The target is a DUF6011 domain-containing protein from Desulfosarcina variabilis, possibly just one domain of it.

Target sequence: MLQNPAQFIKAGKAIFTIQNVETGNRFTYKAKKADKDDVWFISVLNGPDNYSNYQYIGCLFGDDFRLTKKSKITRDAPSYKAFAWTWTRLQQNNLPFNVEIHHEGRCGRCGRRLTVPSSIETGYGEECAKIIGG

Starting minibinder, 72 residues: GPDPLARSLRREARKIKNGRHRRELVRIADRLDRTRGAGRARAIRALQRLIRKLPEKSQDALWDVIADYAAQ

A model of the two together, with the target as the first chain:
Amino acid sequence: MLQNPAQFIKAGKAIFTIQNVETGNRFTYKAKKADKDDVWFISVLNGPDNYSNYQYIGCLFGDDFRLTKKSKITRDAPSYKAFAWTWTRLQQNNLPFNVEIHHEGRCGRCGRRLTVPSSIETGYGEECAKIIGG
Amino acid sequence: GPDPLARSLRREARKIKNGRHRRELVRIADRLDRTRGAGRARAIRALQRLIRKLPEKSQDALWDVIADYAAQ
Repeated sequence: MLQNPAQFIKAGKAIFTIQNVETGNRFTYKAKKADKDDVWFISVLNGPDNYSNYQYIGCLFGDDFRLTKKSKITRDAPSYKAFAWTWTRLQQNNLPFNVEIHHEGRCGRCGRRLTVPSSIETGYGEECAKIIGG
Repeated sequence: GPDPLARSLRREARKIKNGRHRRELVRIADRLDRTRGAGRARAIRALQRLIRKLPEKSQDALWDVIADYAAQ
């Protein structure tokens, strides 16, 4: 679905779902770029019964994903493992086909709802797509 | 003006036993005070490389400092 998932995750206000299509396991995340210094805050949606309730997991510092003292989950949590593993495989350009990454209908850069087919395909609104594509 | 991240890095540098790493961290803090844009980005990348060389407790403390600053 997404042509470049790692770029989408770092685009600014990404909301995305990582799904293992063999097991059916899935988690929905936010990656919010800080205004300062190459940092992204990663959070996970708190179960299907929690409406828009995200828990902070940790940070990207450049391309390195790490927990911090304020993290709400541990390294044993399935949602932590799913993101950490997926991010590592994306950095290696080695994501297996049974793991899919989908956006949730909002622009990865600005967070606005996507309403046209080309934007839904790319994951970015028209102007944000130009900024991302250079 | 003094950079707030630089101030926090200098405070943490005092806790680093290895003198070479401590001085390198202070030099990076000085760069943050004097640079903007691309220069600052290079200093931040140098900071990240230095942190990876440090003992685990120092790494944790410094990443927390960076995250706290970025959250402001």

The site spans target strands bearing Val39, Phe41, Phe61, Asp64 and Arg66, and loops bearing Lys36, Asp37, Lys69 and Lys70. The binder meets it with helix 3 (including positions 40 to 52) and helix 4 (including 60 to 71). All structures and binding effects here are computed estimates, untested by experiment.

Each mutant edits the incumbent, the best binder so far, and is compared with it.

## Mutant 1

Problem: What follows from changing glutamine 48 to leucine and aspartate 68 to isoleucine?

Solution: Predicted binding is much weaker, and no reliable complex emerges. Binder Gln48 only grazes target Asp38, Phe61 and Gly62, whereas Asp68 forms salt bridges with target Lys69 and Lys70. Isoleucine cannot pair with lysines, a plausible cause, though neither edit is isolated.

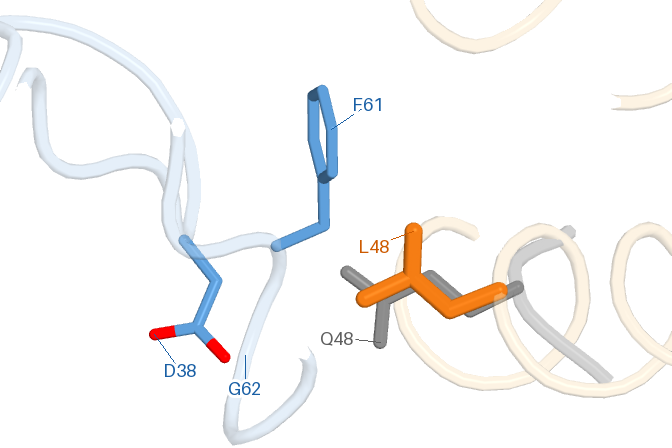
Glutamine 48 to leucine near target Asp38, Phe61 and Gly62, with the old side chain gray, the new orange and the target blue. Each close-up shows one of several predicted models, with close polar atoms joined by dashes; the text counts only contacts that most of the models share.

## Mutant 2

Problem: What about arginine 40 to glutamine with arginine 52 to methionine?

Solution: Predicted affinity falls sharply, leaving the binder's placement uncertain. The two arginines pair with target Asp37 and Asp64, respectively. Neutral replacements forfeit those salt bridges, and either loss could be responsible.

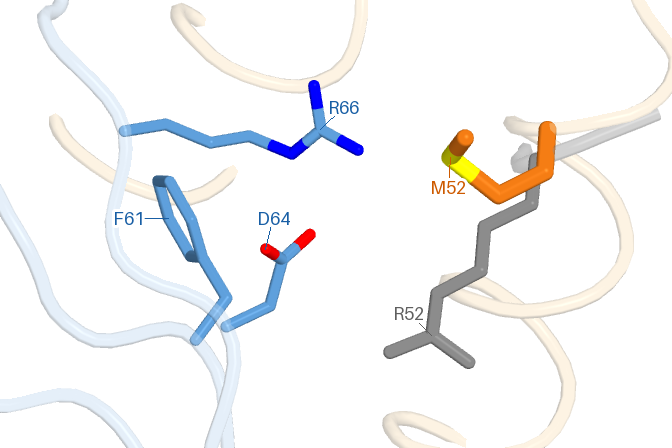
Arginine 52 to methionine near target Phe61, Asp64 and Arg66.

## Mutant 3

Problem: How does glycine 1 to serine fare with tyrosine 69 to asparagine?

Solution: Predicted binding is stronger, and this becomes the incumbent. Binder position 1, in a loop, makes no lasting target contact either way. Tyr69 rests against target Lys36, while Asn69 merely brushes target Lys36 and Asp37. A smaller polar residue may suit this charged loop, but the contacts do not explain the gain.

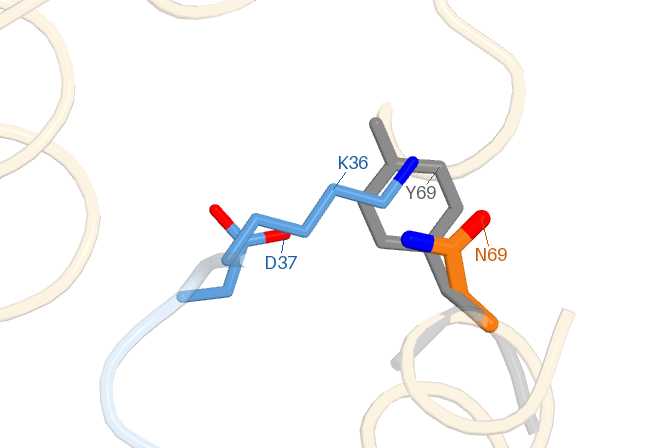
Tyrosine 69 to asparagine near target Lys36 and Asp37.

## Mutant 4

Problem: What does alanine 67 to lysine do?

Solution: It is expected to reduce affinity greatly. Binder Ala67 touches target Phe61; lysine also reaches target Phe41, Tyr56, Cys59 and Thr68. Its charge probably suits neither this largely nonpolar patch nor nearby target Lys70. Salt bridges from binder Asp60 to target Arg66 and binder Asp68 to target Lys69 also disappear.

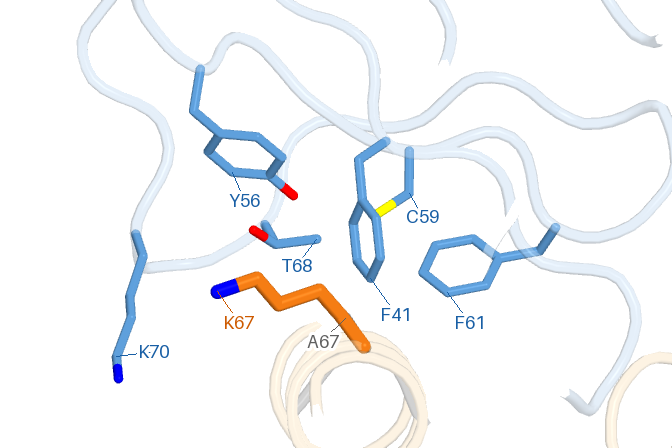
Alanine 67 to lysine among target Phe41, Tyr56, Cys59, Phe61, Thr68 and Lys70.

## Mutant 5

Problem: What happens with glutamine 48 to leucine and alanine 70 to lysine?

Solution: Predicted affinity drops steeply. Binder Leu48 settles against target Phe61. Ala70 nestles against target Val39 and Phe41; lysine leaves Val39, reaches target Ala34 and pairs with target Asp37. It may fit poorly despite that salt bridge, though the leucine could contribute.

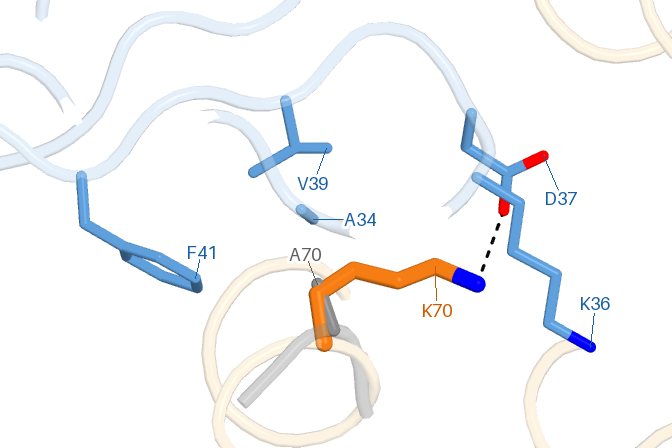
Alanine 70 to lysine near target Ala34, Lys36, Asp37, Val39 and Phe41.

## Mutant 6

Problem: How do aspartate 64 to methionine and asparagine 69 to glutamine fare?

Solution: Predicted binding is essentially unchanged, so the incumbent stays. Binder Asp64 hydrogen-bonds to the backbone of target Lys69; methionine instead lies along target Lys69 and Lys70. Binder Gln69 makes no lasting contact. On helix 3, Ile44 and Leu47 gain contact with target Phe61 and Gln48 hydrogen-bonds to target Asp38, perhaps compensating.

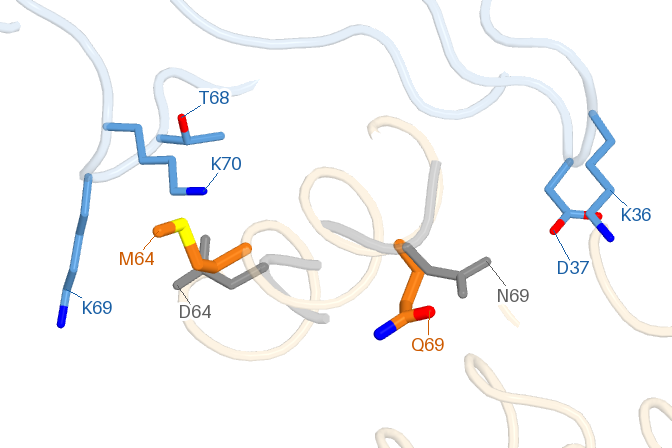
Aspartate 64 to methionine and asparagine 69 to glutamine near target Lys36, Asp37, Lys69 and Lys70.

## Mutant 7

Problem: What comes of aspartate 60 to glutamate with asparagine 69 to leucine?

Solution: Predicted affinity holds level. Binder Asp60's salt bridge with target Arg66 fades to a glancing contact, and Leu69 loses touch with the target. Neither original contact seems essential.

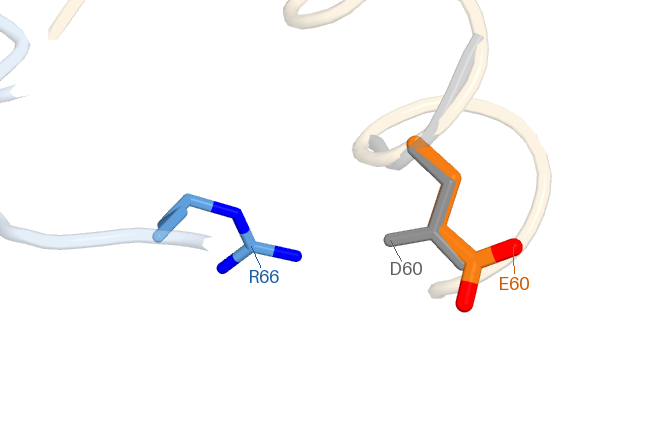
Aspartate 60 to glutamate beside target Arg66.

## Mutant 8

Problem: What about arginine 40 to threonine with alanine 70 to arginine?

Solution: Predicted binding is weaker. Binder Thr40 gives up the salt bridge with target Asp37. Arg70 takes it over, but loses target Phe41 and sits near the like-charged target Lys36. Either edit could account for the decline.

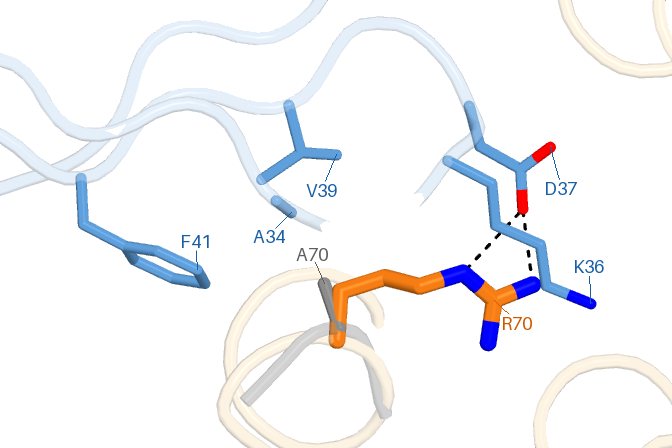
Alanine 70 to arginine near target Ala34, Lys36, Asp37, Val39 and Phe41.

## Mutant 9

Problem: What follows from aspartate 64 to serine and alanine 71 to phenylalanine?

Solution: Predicted affinity is about the same. Binder Ser64 preserves the hydrogen bond to target Lys69's backbone, and Phe71 meets target Phe41 as alanine does. There appears to be room for a ring, without net benefit in this pairing.

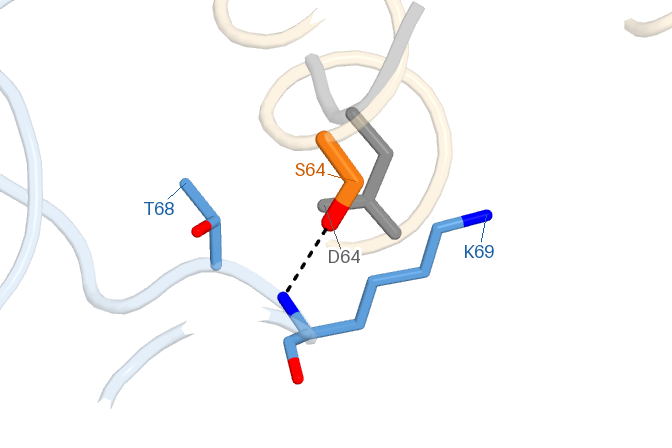
Aspartate 64 to serine beside target Thr68 and Lys69.

## Mutant 10

Problem: What does glutamine 48 to lysine do?

Solution: No real change in affinity is expected. Like glutamine, lysine only skims target Asp38, Phe61 and Gly62, and its charge finds no salt bridge.

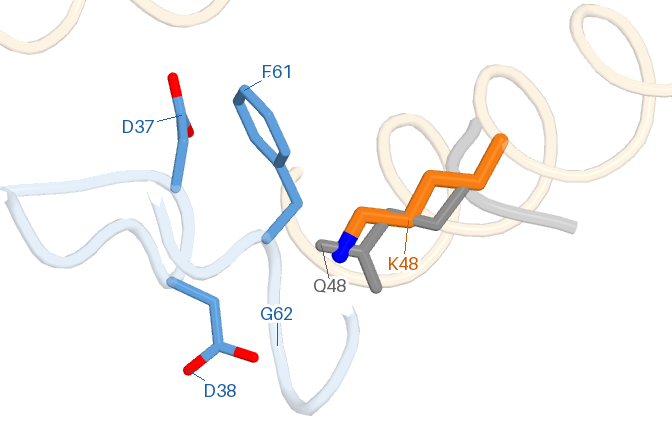
Glutamine 48 to lysine near target Asp37, Asp38, Phe61 and Gly62.

## Mutant 11

Problem: How does alanine 67 to arginine fare with alanine 71 to arginine?

Solution: Predicted binding is far weaker. Binder Arg67 enters the patch lysine reached in mutant 4, hydrogen-bonding to target Tyr56, and the same salt bridges vanish. Arg71 retains target Phe41 but approaches target Lys70. Added positive charge again looks unwelcome here.

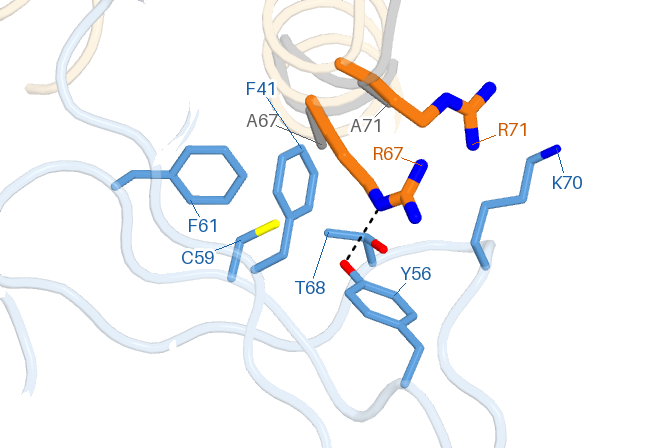
Alanine 67 to arginine and alanine 71 to arginine near target Phe41, Tyr56, Phe61 and Lys70.

## Mutant 12

Problem: What happens with isoleucine 66 to tyrosine?

Solution: Predicted affinity barely moves. Tyrosine keeps isoleucine's contact with target Phe61, adds target Val39 and hydrogen-bonds to target Asp37's backbone. These extra contacts bring no evident advantage, so isoleucine stays.

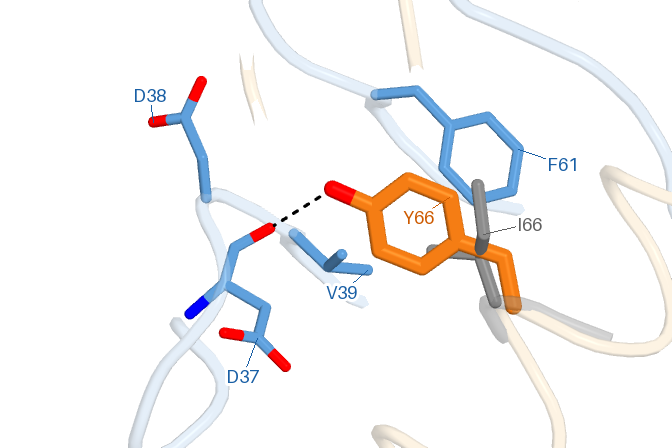
Isoleucine 66 to tyrosine near target Asp37, Asp38, Val39 and Phe61.

## Mutant 13

Problem: What comes of alanine 70 to valine?

Solution: This edit is expected to reduce affinity sharply. Valine keeps target Val39 and Phe41 while adding target Ala34 and Asp37. Together with the lysine and arginine results, this suggests a tight space, although branched valine also suits helices less well than alanine.

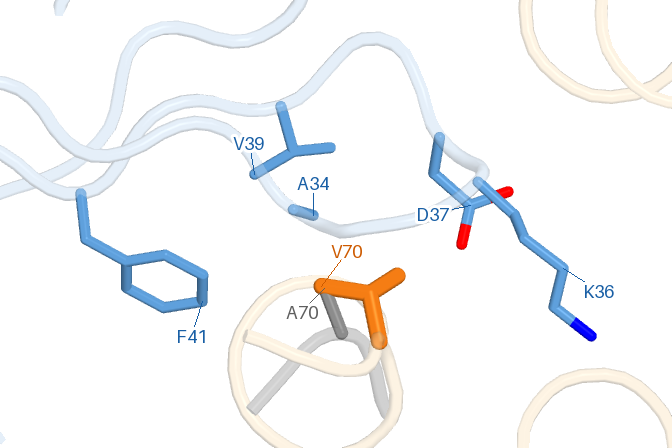
Alanine 70 to valine near target Ala34, Lys36, Asp37, Val39 and Phe41.

## Mutant 14

Problem: What about aspartate 64 to glycine with alanine 67 to tyrosine?

Solution: Predicted binding remains comparable. Binder Gly64 loses contact with target Lys69, and Asp68 no longer pairs with target Lys70. Tyr67 trades target Phe61 for Phe41, Tyr56 and Lys70. Since this bulky neutral ring is tolerated, charge probably explains the earlier declines at 67 better than size.

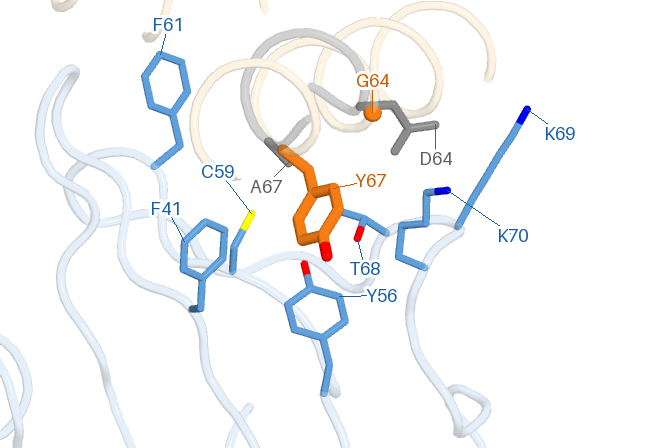
Aspartate 64 to glycine and alanine 67 to tyrosine near target Phe41, Tyr56, Lys69 and Lys70.

## Mutant 15

Problem: What follows from glutamine 48 to proline and arginine 52 to methionine?

Solution: Predicted affinity falls a long way. Neither new residue keeps a target contact, so the salt bridge to target Asp64 goes, as does binder Asp60's to target Arg66. Proline may also distort helix 3, so the methionine's share is unclear.

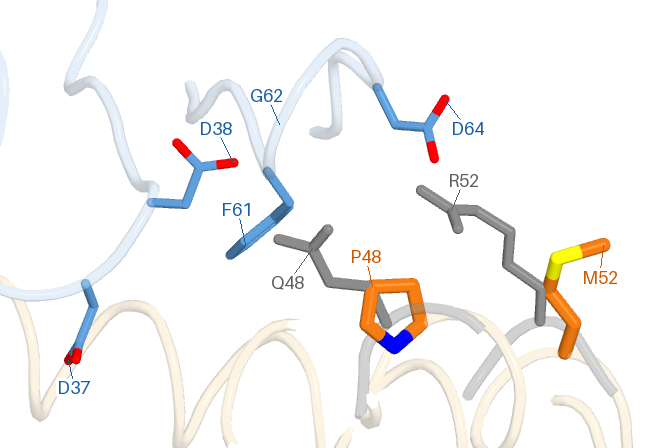
Glutamine 48 to proline and arginine 52 to methionine near target Asp38, Phe61 and Asp64.

## Mutant 16

Problem: What does tryptophan 63 to phenylalanine do?

Solution: It is expected to enhance affinity, and the mutant becomes the incumbent. Phenylalanine keeps tryptophan's contacts with target Phe61 and Arg66 and adds target Cys59 and Asp64, suggesting that the smaller ring seats better. Binder Ile44 and Leu47 also reach target Phe61, and Gln48 hydrogen-bonds to target Asp38, but these contacts appeared in mutant 6 without a gain.

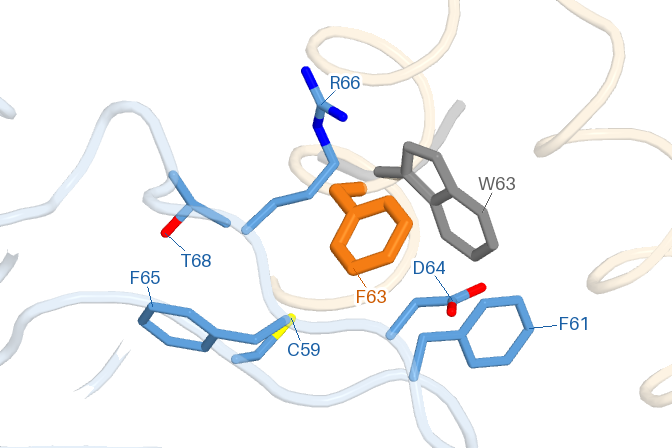
Tryptophan 63 to phenylalanine near target Cys59, Phe61, Asp64 and Arg66.

## What the predictions favor

The best design carries glycine 1 to serine, tryptophan 63 to phenylalanine and tyrosine 69 to asparagine. Its predicted binding is far stronger than the starting binder's, and its interface is modelled with confidence.

Final sequence: SPDPLARSLRREARKIKNGRHRRELVRIADRLDRTRGAGRARAIRALQRLIRKLPEKSQDALFDVIADNAAQ

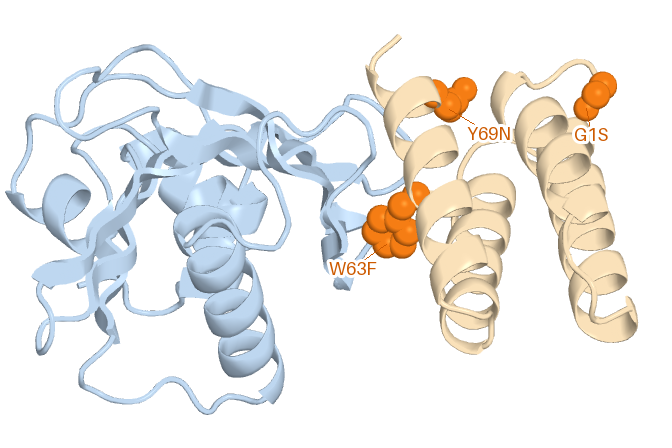
The final complex, with the target pale blue, the binder pale orange and side chains differing from the start as orange spheres.

The predictions favor a nonpolar center around target Phe61, supplied by binder Ile44, Leu47, Ile51, Ile66 and Phe63, with phenylalanine preferred to tryptophan at 63. Binder position 70, against target Val39, does best as alanine. Alanine suffices at 67 and 71, though uncharged rings appear tolerated.

Around this center, they favor complementary charges: binder Arg40 and Arg52 facing target Asp37 and Asp64, and binder Asp68 facing target Lys69 and Lys70, although none was edited alone. Binder positions 60 and 64 seem flexible, as does 69 among the replacements for tyrosine.

The edits to avoid are positive charge at binder position 67, larger side chains at 70 and, less certainly, leucine or proline at 48 or neutralizing 40, 52 or 68.